# Nanobody mutants against a Thermoactinomycetaceae PH domain-containing protein

The site on this PH domain-containing protein posed a mixed chemical problem. Its strands, loops and helices placed greasy side chains beside charged ones, so a binder had to cover nonpolar surface without leaving polar groups unpartnered.

Target sequence: MPYSDFIRVKRMEGELLLSQKRNRLGCTLTTRELIFQKPHTSYQVMLSDTLGILPFQLNPTGSMQRWDETGITSPFTQNYYRISASRIFIINRNGRFEREATDLLIPLSDRFIHHLQQHTDLVSIPTS

Starting nanobody: EVQLVESGGGLVQAGGSLRLSCVASGIIFVEINMAWYRQPPGNERDWVATIKDDRTKYADSVKGRFTVSRDNAKNTLYLQMNSLEPEDTATYYCWDKFAGIWGQGTLVTVSS

All structures and outcomes here were computed, and none came from an assay. Numbering runs sequentially along each chain and follows no antibody scheme. Each mutant was made from the working design, the best so far, and compared with it.

## K97Y

Binder K97, in CDR3, lay against target W67 and F76. In this binder, K97Y improved predicted binding and entered the working design. The tyrosine only grazed target M64 in this model, so its contacts did not explain the gain.

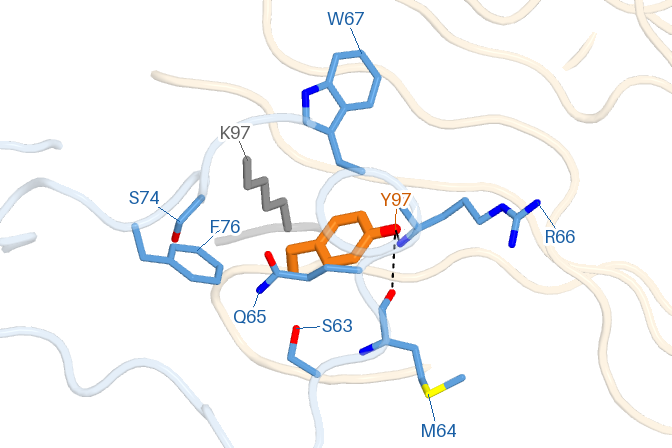
K97Y near target M64, W67 and F76, with the old side chain gray, the new one orange and target residues blue. Each close-up shows one of several predicted models, with close polar atoms joined by dashes; the discussion ignores those that don't recur across predictions.

## F29M

Binder F29, in CDR1, rested on target L105. The F29M mutant was predicted to bind less strongly and was dropped. Methionine kept that contact, and binder K52 gained a hydrogen bond to target S74. A flexible chain may have covered the leucine less well than a ring.

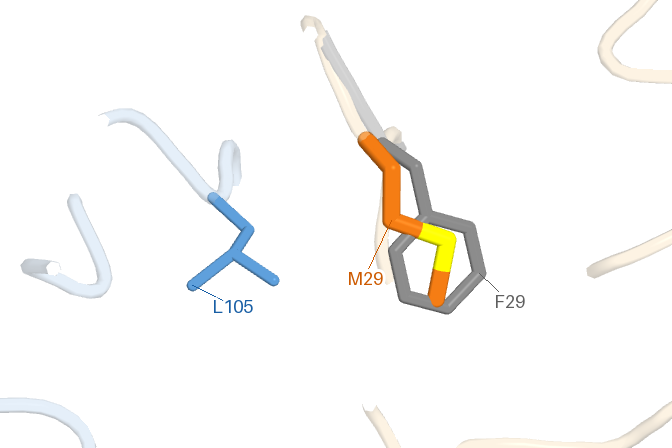
F29M beside target L105.

## F98M

Binder F98, in CDR3, sat among target L58, F76, Y80 and L105. F98M seemed not to matter for predicted binding and was not kept. Methionine lost F76 but held the others and added a backbone hydrogen bond to target N59, suggesting that this nonpolar patch did not require a ring.

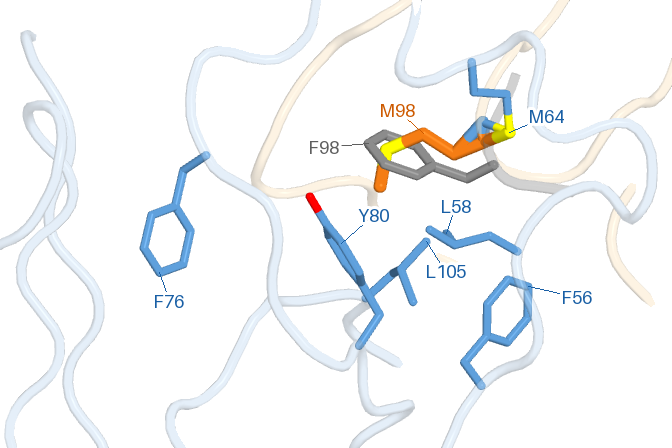
F98M with target L58, F76, Y80 and L105.

## G26S and I28L

In CDR1, the G26 backbone hydrogen-bonded to target R82, while I28 touched target T102 and L104 and paired its backbone with D103 and L105. Together, G26S and I28L impaired modelled binding and were discarded. Leucine kept the pairing and also reached target Y43, I90 and R99, but serine lost the R82 bond and binder I27 lost target L104. Either mutation could have been responsible.

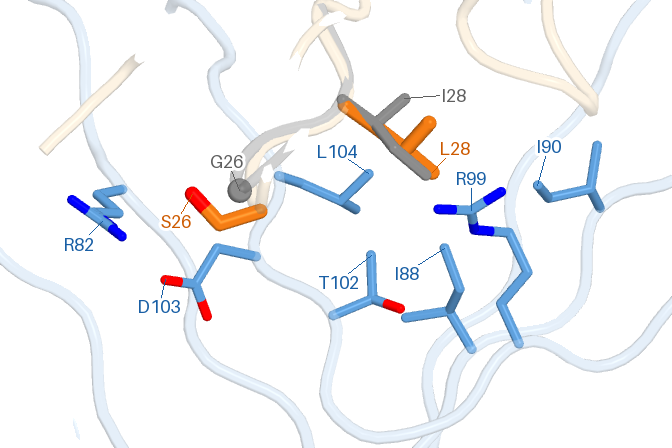
I28L and G26S with target R82, I90, R99, T102 and L104.

## D54E

Binder D54, in CDR2, only brushed target R24. The D54E mutant was expected to bind as strongly as the working design, which stayed unchanged. Glutamate formed a salt bridge with R24 and touched target P39, but lay near the negative target D5, so attraction and repulsion may have cancelled.

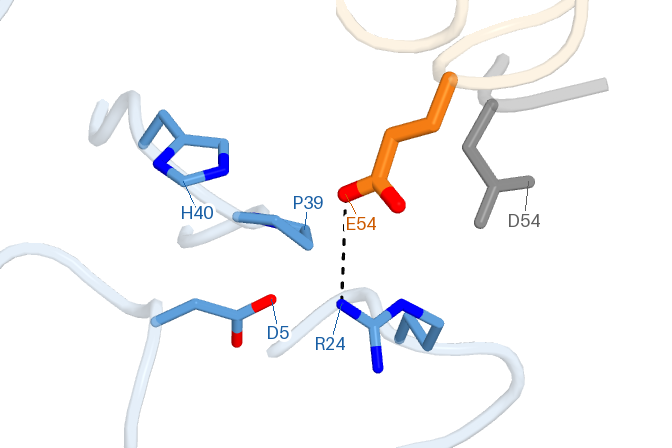
D54E with target D5, R24 and P39.

## I28D

Binder I28 lay on target T102 and L104, its backbone paired with the target strand. I28D seemed to hurt predicted binding severely and was rejected. The mutant could not be placed reliably. Burying a carboxylate against nonpolar surface, near target D103, was probably costly.

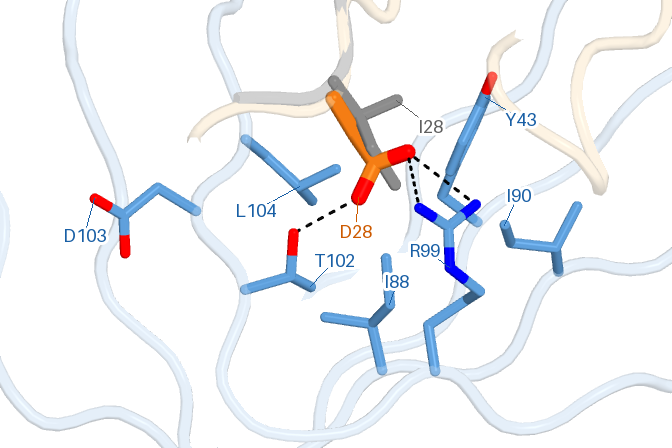
I28D with target Y43, T102, D103 and L104.

## D53F and F98N

Binder D53, in CDR2, formed a salt bridge with target K38, and F98 contacted target L58, F76, Y80 and L105. Introducing D53F with F98N greatly impaired predicted binding, and neither was kept. No dependable binding geometry emerged. One mutation removed a charge partner and the other put an amide into a greasy patch, but their effects could not be separated.

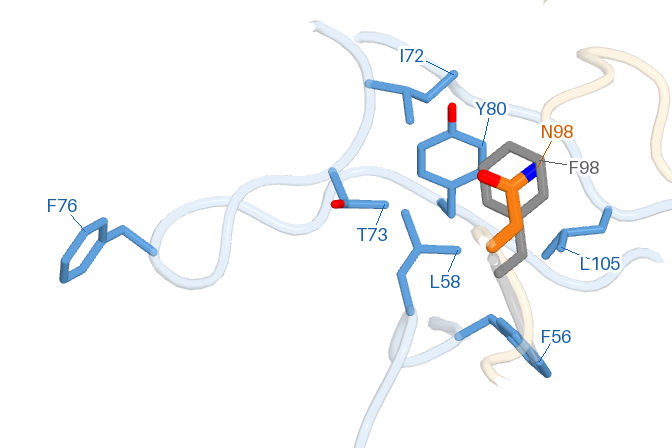
F98N with target L58, F76, Y80 and L105.

## F29N

The ring of binder F29 covered target L105. The F29N mutant bound less strongly in the prediction and was set aside. Asparagine barely reached L105 and target Y43, and was perhaps too short to replace the ring.

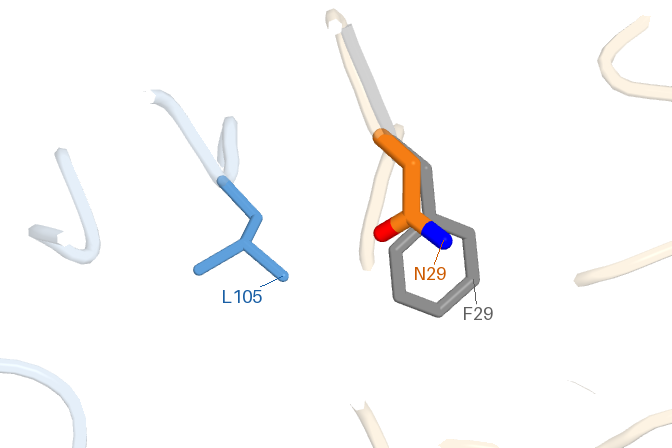
F29N beside target L105.

## F29E and K52E

Binder F29 touched target L105, while K52, in CDR2, skimmed target T73 and S74. F29E with K52E seemed to help predicted binding, and both joined the working design.

E29 still lay on L105, and E52 settled against T73, hydrogen-bonding to its side chain and backbone. Binder I28 and A73 gained contacts with target R99 and F97, respectively, while I27 lost target L104. The new hydrogen bonds were a plausible cause, but neither mutation was tried alone.

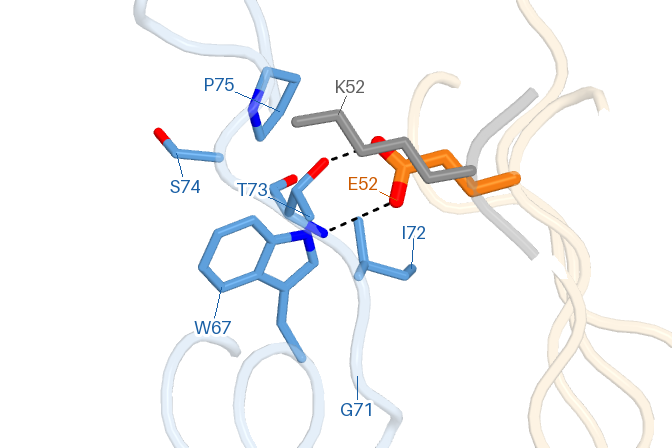
K52E with target I72, T73 and S74.

## I28Y

Binder I28 now contacted target Y43, R99 and L104. In this binder, I28Y sharply impaired computed binding and was rejected. Tyrosine kept the backbone pairing, reached target I88, I90 and T102, and hydrogen-bonded to R99. However, both it and binder V30 lost L104, suggesting that the bulky ring disturbed the loop's fit.

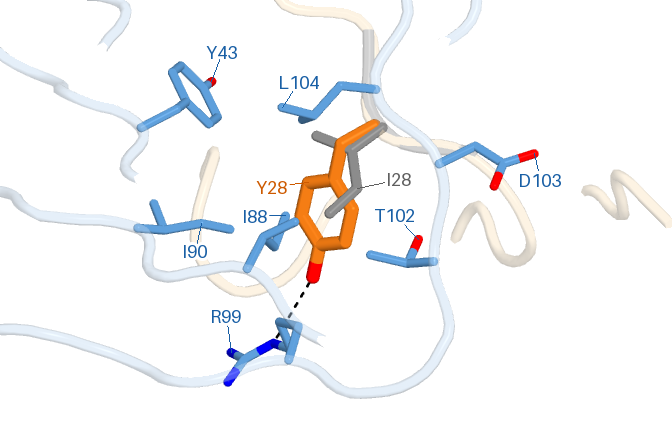
I28Y with target I88, I90, R99, T102 and L104.

## T50L

Binder T50, in CDR2, touched target I72. The T50L mutant was predicted to bind about as strongly as the working design and was not adopted. Leucine reached target T70 as well, but the extra contact apparently added little.

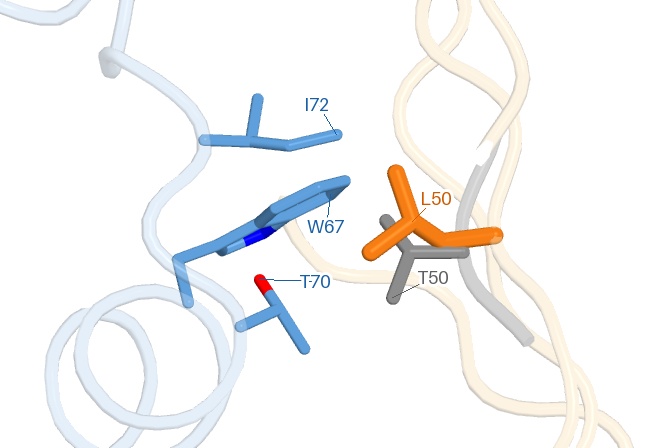
T50L with target W67, T70 and I72.

## G26I and I28N

Binder G26 lightly touched target R82, T102 and D103, and I28 lay against target Y43, R99 and L104. G26I with I28N seemed to hurt predicted binding badly, and both were dropped. The modelled placement was unreliable. A polar residue at 28 probably suited that surface poorly, although added bulk at 26 may also have contributed.

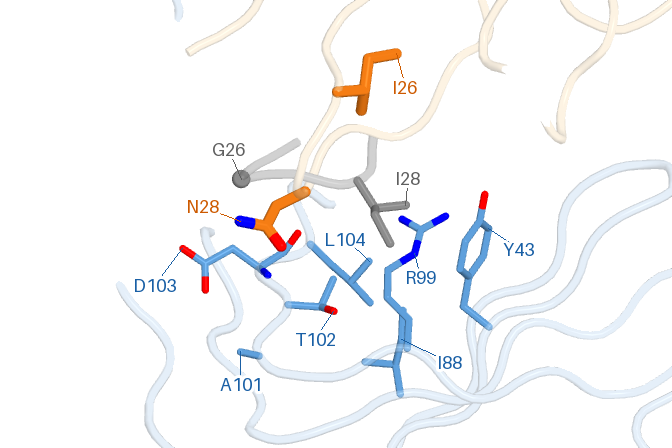
I28N and G26I with target Y43, R99, T102, D103 and L104.

## F98L

Binder F98 was by now surrounded by target L58, P75, Y80 and L105. F98L improved predicted binding and was carried forward. Leucine touched the same residues, so the contacts offered no explanation. Its compact, branched shape may have fitted better than phenylalanine or methionine.

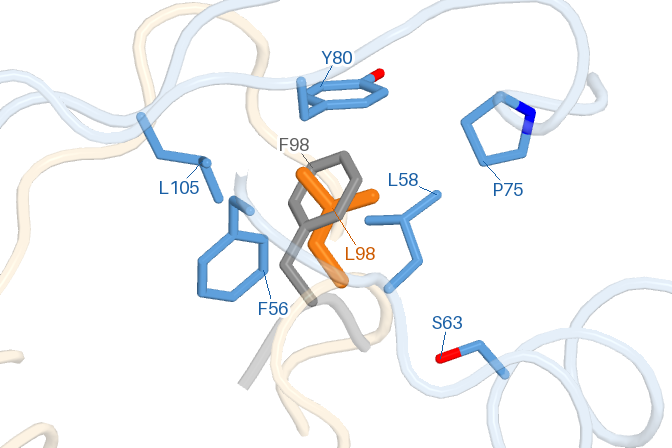
F98L with target L58, P75, Y80 and L105.

## E31G

Binder E31, in CDR1, lay on target L25 and P107 and hydrogen-bonded to target Q78 and Y80. The E31G mutant was expected to bind far less strongly and was discarded. Glycine lost all these contacts and only grazed target K38, which binder V30 now leaned on. Removing the side chain probably left a gap and loosened the loop.

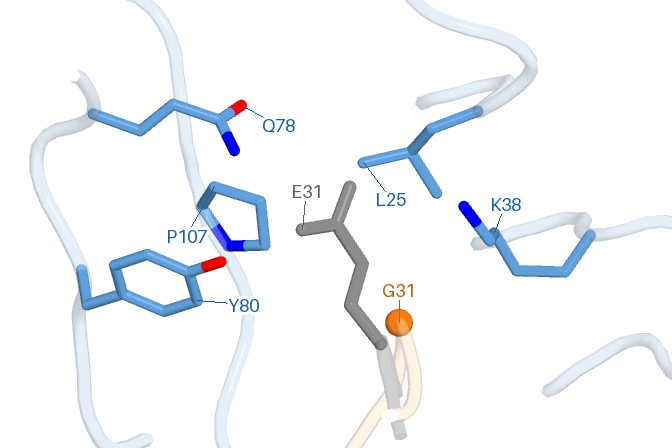
E31G with target L25, K38, Q78, Y80 and P107.

## A99G

Binder A99, in CDR3, made glancing contact with target F56 and N59. A99G seemed to hurt modelled binding and was not kept. Glycine brushed only N59, while binder I28 lost target R99 and E52 lost a hydrogen bond to target T73. A more flexible CDR3 was one possible cause.

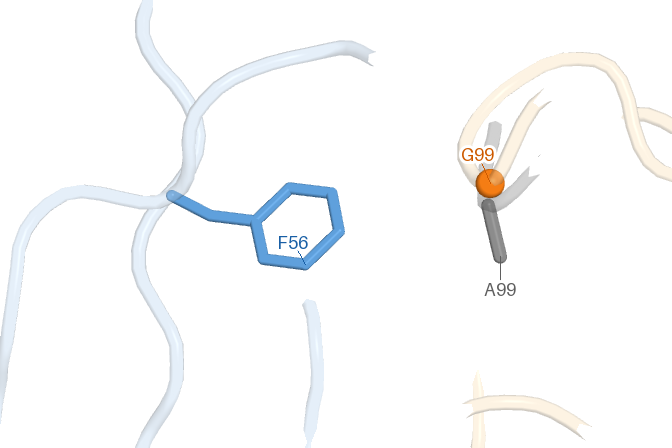
A99G beside target F56.

## T50L and A99L

Binder T50 now hydrogen-bonded to the backbone of target T70, and A99 skimmed target F56 and N59. Together, T50L and A99L had no clear effect on predicted binding, so the working design stood. L50 rested on target T70 and I72, L99 on F56, and binder V30 on target K38. Lost contacts between binder G26, I28 and E52 and target R82, R99 and T73, respectively, may have offset these gains.

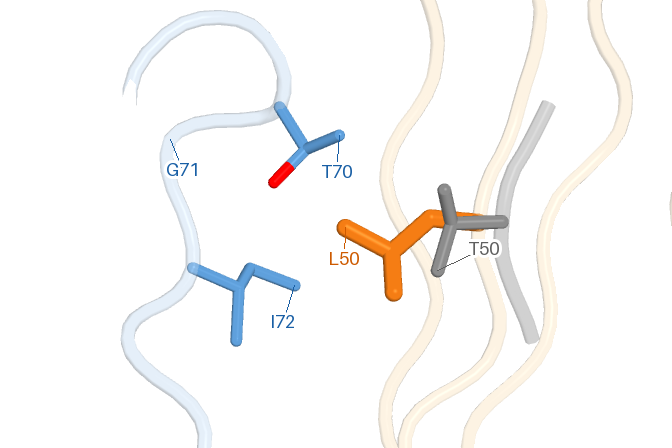
T50L with target T70, G71 and I72.

## E31T

Binder E31 touched target L25 and P107 and hydrogen-bonded to Q78 and Y80. The E31T mutant bound about as strongly in the prediction and was not adopted. Of those contacts, threonine kept only P107. Set beside E31G, this suggested that having a side chain here mattered more than the hydrogen bonds.

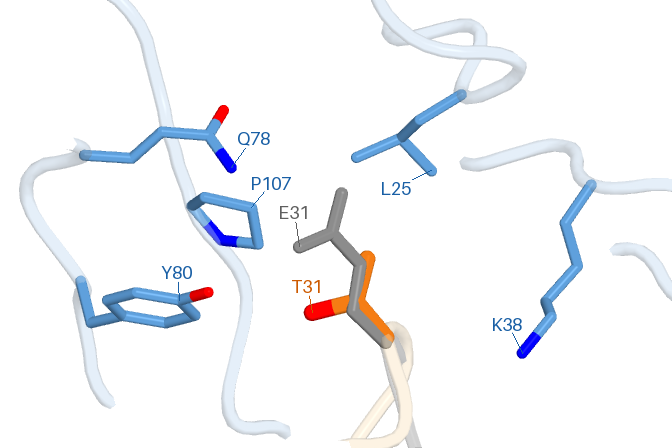
E31T with target L25, Q78, Y80 and P107.

## D54Y

Binder D54 formed a salt bridge with target R24 in the current model. D54Y seemed not to matter for predicted binding and was left out. Tyrosine lay against R24 and hydrogen-bonded to the backbone of target N23, while binder E31 and E52 lost hydrogen bonds to target Q78 and T73. The charge at 54 therefore appeared dispensable.

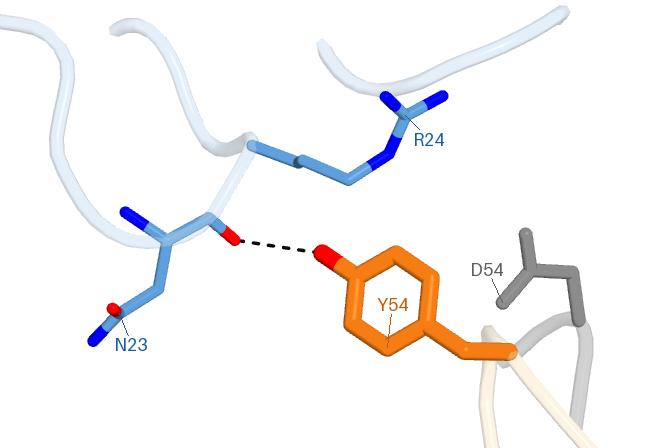
D54Y with target N23 and R24.

## A99Q

Binder A99 barely met target F56 and N59. In this binder, A99Q had no appreciable effect on computed binding and was not kept. Glutamine grazed those residues and target L105, while binder G26 lost its bond to target R82. Position 99 seemed to tolerate varied side chains, though not glycine.

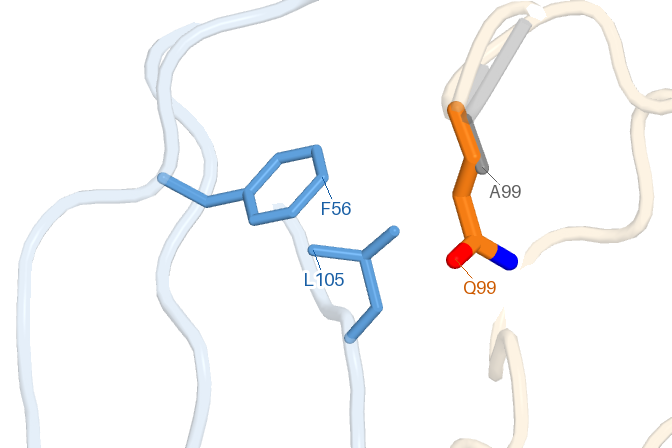
A99Q with target F56 and L105.

## The resulting design

The best design carried F29E, K52E, K97Y and F98L. It was predicted to bind far better than the starting nanobody, with moderate confidence in the interface.

Final sequence: EVQLVESGGGLVQAGGSLRLSCVASGIIEVEINMAWYRQPPGNERDWVATIEDDRTKYADSVKGRFTVSRDNAKNTLYLQMNSLEPEDTATYYCWDYLAGIWGQGTLVTVSS

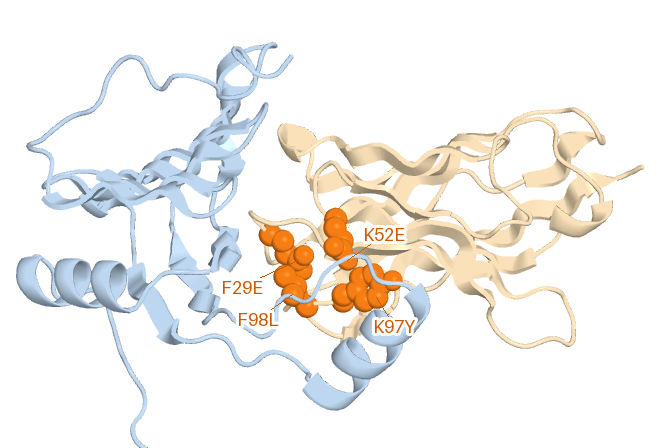
The final complex, with the target pale blue, the binder pale orange and side chains that differ from the start as orange spheres.

## What the target wanted

The predictions favored a CDR1 whose backbone, at binder 28 and 30, paired with target D103 and L105. Isoleucine suited 28, against target L104, and glycine was best retained at 26, although it was never mutated alone. Position 31 needed a side chain on target P107, with glutamate or threonine serving.

In CDR3, they favored a compact nonpolar leucine at 98, among target L58, P75, Y80 and L105. Tyrosine was preferred at 97, and in the final model it lay on target R66 and W67 and hydrogen-bonded to S63 and T70. Glutamate at 52, bonded to the target's I72–T73 loop, was favored as a pair with E29. Binder D53 kept its salt bridge to target K38, though its contribution was never isolated. Positions 50, 54 and 99 tolerated larger residues without gain.

The predictions argued against aspartate or tyrosine at 28, methionine or asparagine at 29, and glycine at 31 or 99. They also disfavored the pairs G26S with I28L, G26I with I28N, and D53F with F98N.